Target, TrbM protein from Acinetobacter (possibly a single domain of it): MNKIFLTCLVVVCSSISNAKVETVKLEDCKDNADLLGYVTSIQGICGLHVDQQSKLMQYINQTNRKCIATYGEKSMANATKMGIFSVKAEMDDVGRNSTCARALQDYSEFFDFKR

Starting antibody Fv, heavy and light variable domains: VH: QVQLVQSGAEVKKPGSSVKVSCKASGGSSSRYAVGWVRQAPGQGLEWVGSVLVVVGTTNYARKFQGRVTITADKSSNIAYMELTSLRFEDTAVYYCARQPFFKSYLRRQQNGDERYVWGQGTTVTVSS VL: QSALTQPPSASGSPGQSVTISCTGTYNDIGRYNSVSWYQQHAGKVPKLMIFEVKLRPSGVPDRFSGSKSGNTASLTVSGLQAEDEADYYCSSNVNGFKKIVFGGGTKLTVL

The site is helical, taking in target residues from E27 to Y38, K55 to Y59, M82 to D93 and S98 to F110. Numbering runs sequentially along each chain, without an antibody numbering scheme. All structures here are computed, as is every verdict on whether binding rises, falls or holds. Each mutant is built on and compared with the incumbent, the best design so far.

Q: Heavy V55, in CDR-H2, rests against target K55 and L56. What does V55I do?

A: Predicted binding is unchanged, and the starting design stays. Isoleucine touches target L56 and Y59, while heavy L52 loses L56. The extra carbon seems only to redistribute hydrophobic contact.

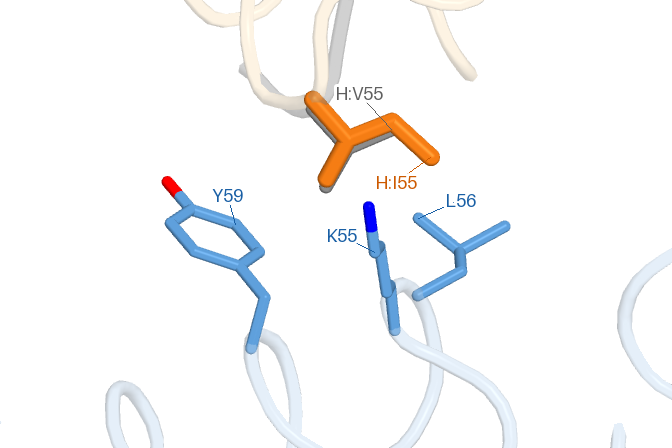
Heavy V55I beside target K55, L56 and Y59, with the old side chain gray, the new one orange and target residues blue. Here and below, any dashes link polar atoms that lie close in one sampled model; the description keeps to bonds found in a majority of the models.

Q: Light F97, in CDR-L3, has no consistent contact with the target. What comes of F97Y?

A: Predicted binding is improved, and this mutant becomes the incumbent. Tyrosine hydrogen-bonds to target E109, and the light N93 backbone gains a bond to target Q105. The added hydroxyl probably gives an idle ring a way to engage the carboxylate.

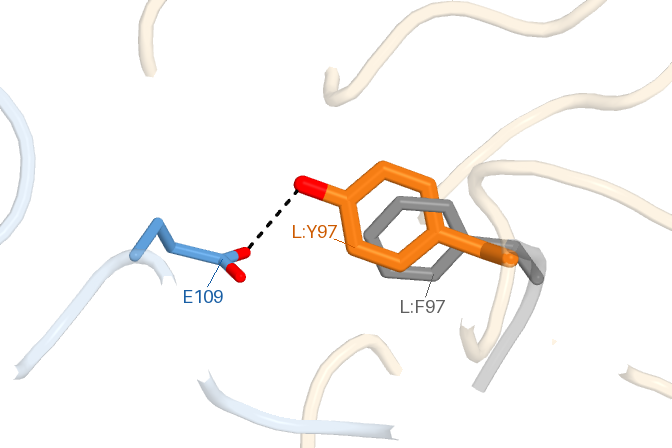
Light F97Y with target E109.

Q: Heavy L106, in CDR-H3, lies against target F85, S86 and A89, its backbone bonded to S86. The backbone of light G96, in CDR-L3, bonds to target D106. What about heavy L106P with light G96F?

A: The mutant is expected to be a much weaker binder and is dropped. Its position on the target cannot be modelled reliably, so the new contacts are unknown. Proline lacks a backbone NH, and phenylalanine is bulkier and less flexible than glycine, so either could distort its loop.

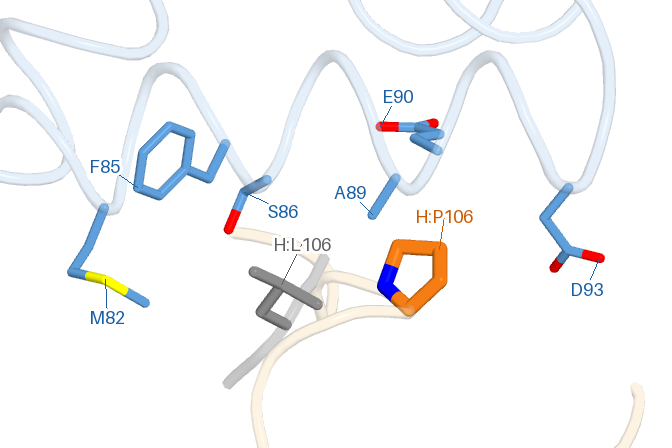
Heavy L106P, overlaid on the earlier complex, near target F85, S86 and A89.

Q: Heavy S104, in CDR-H3, hydrogen-bonds to target D34 and S86. How does S104R fare?

A: Predicted binding is greatly reduced, so the incumbent stands. Arginine lies against target Y38 instead, the antibody changes position, and heavy F101 loses target L35. Although a positive charge might seem to suit D34, the side chain is probably too long for this spot.

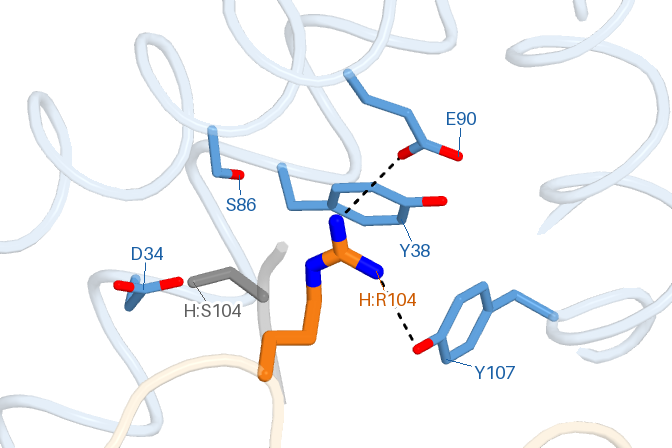
Heavy S104R among target D34, Y38 and S86.

Q: Heavy R31, in CDR-H1, touches target D28, D31 and N32 and hydrogen-bonds to N32. Light K98, in CDR-L3, bonds to target S108 and forms a salt bridge with E109. What follows from heavy R31K with light K98V?

A: A much weaker binder is expected, and neither swap is kept. Heavy K31 retains the N32 bond and reaches target L35, but light V98 makes no lasting contact. Losing the salt bridge is a plausible cost, though the swaps cannot be separated.

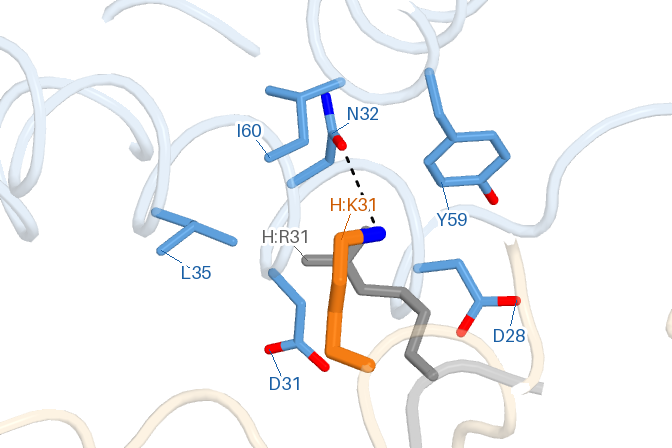
Heavy R31K near target D28, D31, N32 and L35.

Q: Light Y32, in CDR-L1, leans on target A101 and Q105. What if light Y32W accompanies heavy R31G, at the arginine touching target D28, D31 and N32?

A: Predicted binding is sharply reduced, and the incumbent remains. Glycine loses touch with the target, and tryptophan keeps only Q105. Salt bridges from heavy K103 to target D31 and heavy R107 to target E27 also disappear. Removing one side chain while enlarging another may unsettle both ends of the interface.

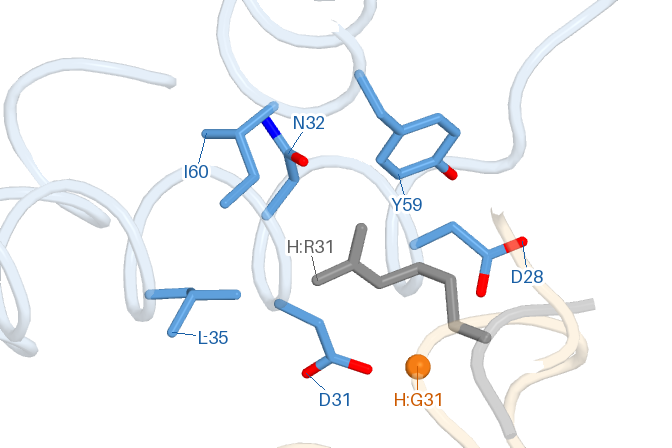
Heavy R31G near target D28, D31 and N32.

Q: Heavy V54, in CDR-H2, sits against target Y59. What happens when heavy V54I is paired with heavy R31K, again replacing the arginine beside target D28, D31 and N32?

A: This mutant is expected to be a weaker binder and is set aside. Lysine touches only target N32, without the hydrogen bond. Isoleucine adds target L56, but heavy L52 loses it, and heavy F101 loses target L35. The new contact may simply come at the expense of neighbours.

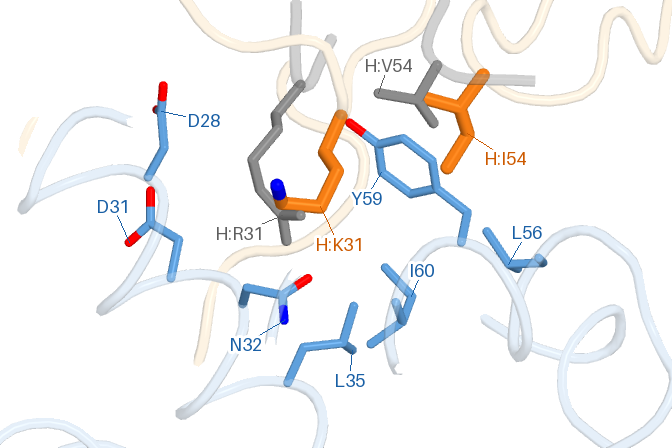
Heavy R31K and V54I with target D28, D31, N32, L56 and Y59.

Q: What does heavy V54T do alone, at the valine resting on target Y59?

A: Predicted binding is reduced, and valine stays. Threonine touches target L56 and Y59, and heavy L52 again loses L56. Threonine has much the same shape as valine, so its hydroxyl may be a poor match for this hydrophobic patch.

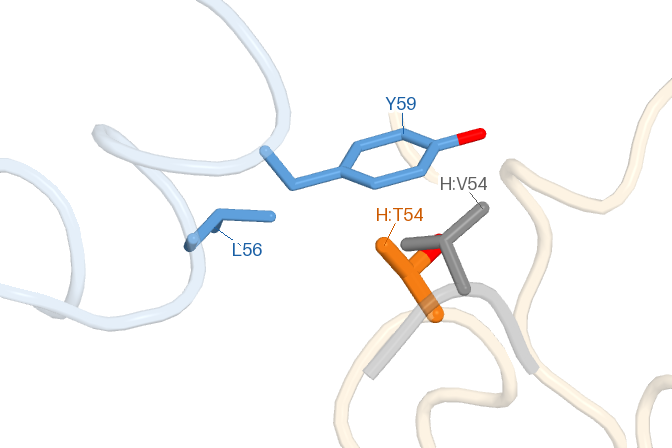
Heavy V54T beside target L56 and Y59.

Q: Heavy R115, in CDR-H3, has no regular target contact, and light S34, in CDR-L1, only grazes target Q105. What is the effect of heavy R115N with light S34D?

A: The mutant is expected to be a stronger binder, and both swaps enter the incumbent. Neither new residue engages the target consistently, so direct contacts do not explain the gain. Elsewhere, backbone bonds form from heavy S30 to target D28 and heavy K103 to target Y107, while other contacts lapse, including heavy S104 to target D34. The loops may be settling differently.

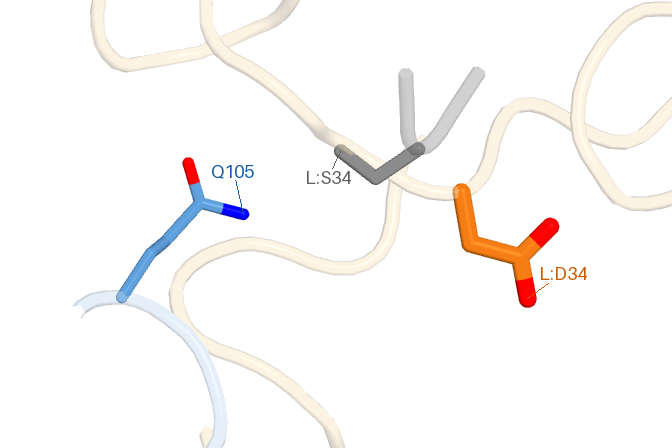
Light S34D near target Q105.

Q: Heavy Y105, in CDR-H3, spreads across target S86, A89, E90 and D93, hydrogen-bonding to D93. Light Y97 bonds to target E109. How do heavy Y105E and light Y97D perform together?

A: Predicted binding is greatly reduced, and both tyrosines stay. Neither acid holds on to the target, and the antibody sits differently. Each swap trades an aromatic hydrogen-bond donor for a negative charge where target carboxylates lay, so repulsion and lost surface probably combine.

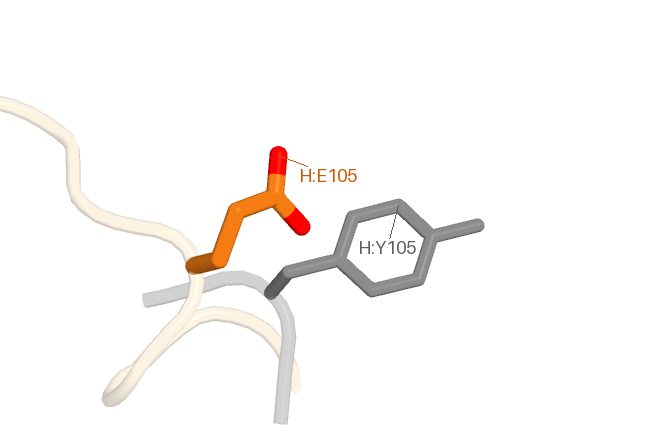
Heavy Y105E in an overlay of the earlier binder on the mutant complex.

Q: Heavy S29, in CDR-H1, hydrogen-bonds to target D31. Light K98 now bonds to the target D106 backbone and pairs with E109. What about heavy S29H with light K98L?

A: A weaker binder is expected, leaving the incumbent in place. Histidine finds no stable partner, leucine just brushes target E109, and heavy S30 loses its backbone bond to target D28. As with valine earlier, a hydrophobic residue at light 98 cannot replace the salt bridge, though the lost serine bond may matter too.

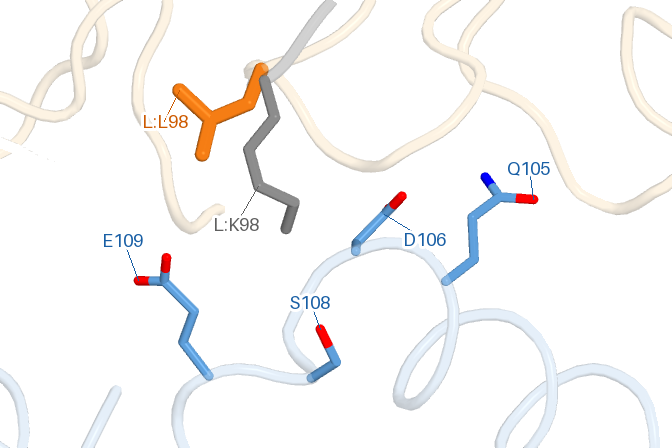
Light K98L with target D106, S108 and E109.

Q: Heavy R31 now bonds to target N32 and the D28 backbone. Heavy V55 touches target L56 and Y59, with a backbone bond to K55. What results from heavy R31L with heavy V55I?

A: Predicted binding is improved, and both swaps are carried forward. Leucine nestles against target D31 and L35, while heavy F101 gives up L35. Isoleucine keeps the backbone bond and covers target K55, L56 and Y59. V55I alone was neutral, which points toward leucine's hydrophobic contact, but that test used an earlier design, so the credit is uncertain.

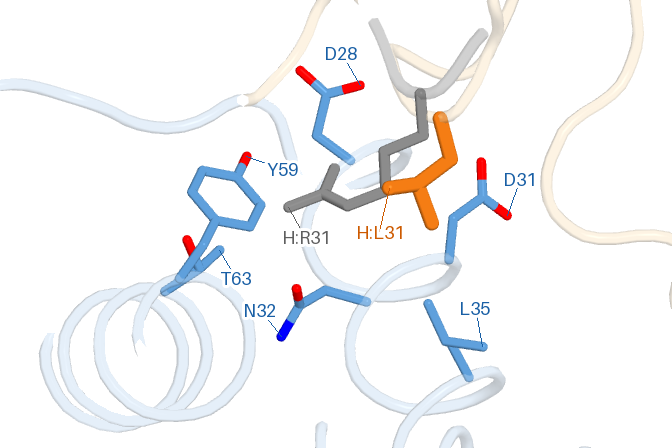
Heavy R31L beside target D31, N32 and L35.

Q: Heavy S104 now only skims target D34 and S86. Light Y32 lies along target S98, A101 and R102, with a backbone bond to Q105. What do heavy S104E and light Y32L bring?

A: Predicted binding is reduced, and the mutant is discarded. Glutamate bonds to target S86 but puts its negative charge beside D34. Leucine keeps target S98 and R102 while losing A101 and Q105. Charge repulsion, the missing ring or both could be responsible.

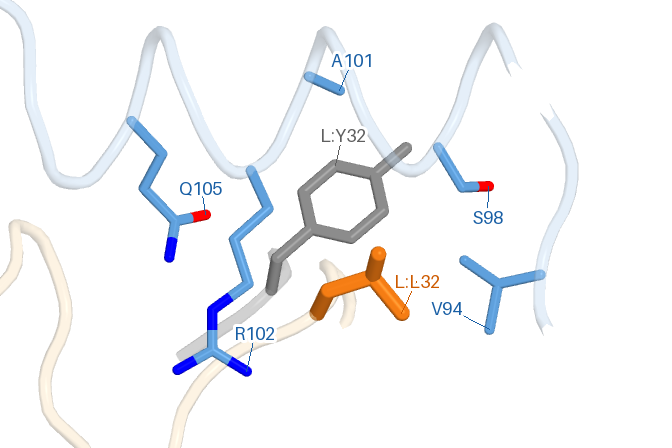
Light Y32L near target S98, A101, R102 and Q105.

Q: Heavy I55 covers target K55, L56 and Y59, and light Y97 bonds to target E109. What happens with heavy I55E and light Y97F?

A: The mutant is expected to be a far weaker binder, and the incumbent holds. The antibody moves, leaving glutamate beside the like-charged target E109 instead of near K55. Phenylalanine has no dependable contact. Undoing the helpful F97Y probably contributes, as may putting a charge on a hydrophobic patch.

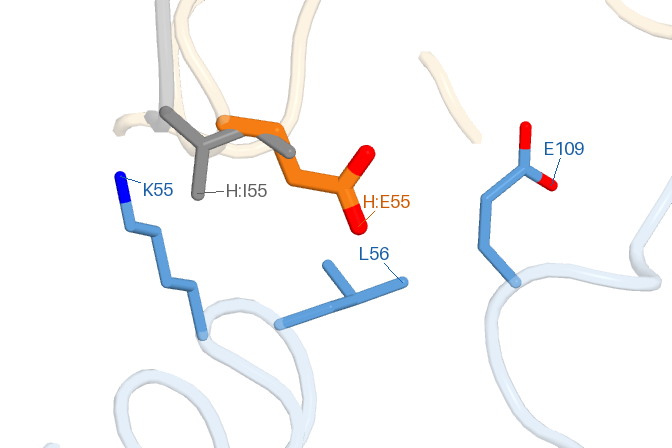
Heavy I55E, with the earlier binder overlaid on the mutant complex, and target K55, L56 and E109.

The best design carries heavy R31L, V55I and R115N with light S34D and F97Y. It is expected to be a much stronger binder than the start, and its interface is modelled with confidence.

Final sequence: VH: QVQLVQSGAEVKKPGSSVKVSCKASGGSSSLYAVGWVRQAPGQGLEWVGSVLVVIGTTNYARKFQGRVTITADKSSNIAYMELTSLRFEDTAVYYCARQPFFKSYLRRQQNGDENYVWGQGTTVTVSS VL: QSALTQPPSASGSPGQSVTISCTGTYNDIGRYNDVSWYQQHAGKVPKLMIFEVKLRPSGVPDRFSGSKSGNTASLTVSGLQAEDEADYYCSSNVNGYKKIVFGGGTKLTVL

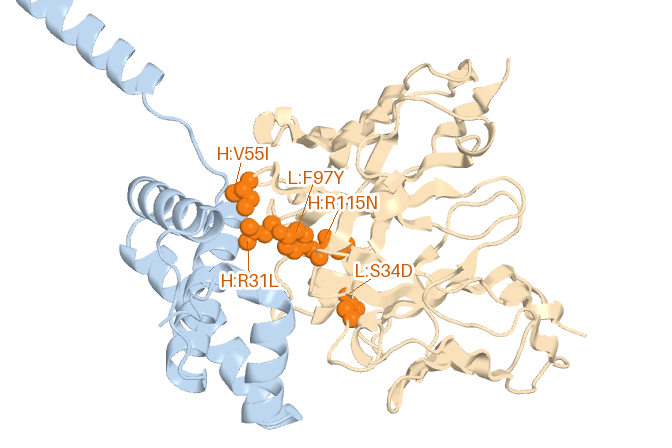
The final complex, target pale blue and binder pale orange, with side chains that differ from the start as orange spheres.

On this target, the predictions favor hydrophobic side chains over the nonpolar patches: heavy L31 at target L35, and heavy V54 and I55 around target L56 and Y59. CDR-H3 carries the centre. Its F101 meets target L56 and F110, F102 meets target L35 and Y38, and Y105 and L106 cover the target helix from F85 to D93. Light Y32 adds a ring along target S98 to R102.

The target's acids are best met by hydrogen-bond donors and positive charges: light Y97 and K98 at target E109, heavy S29 and S30 at target D31 and D28, heavy R107 at target D31 and D34, and heavy K103 at target D106. The predictions also favor a small serine at heavy 104, and heavy N115 and light D34 together, for reasons that remain unclear.

Single swaps argue against arginine at heavy 104 and threonine at heavy 54. Paired swaps, where blame is less certain, argue against acids at heavy 55, 104 and 105 or light 97, hydrophobic replacements for light K98, and proline at heavy 106 or bulk at light 96.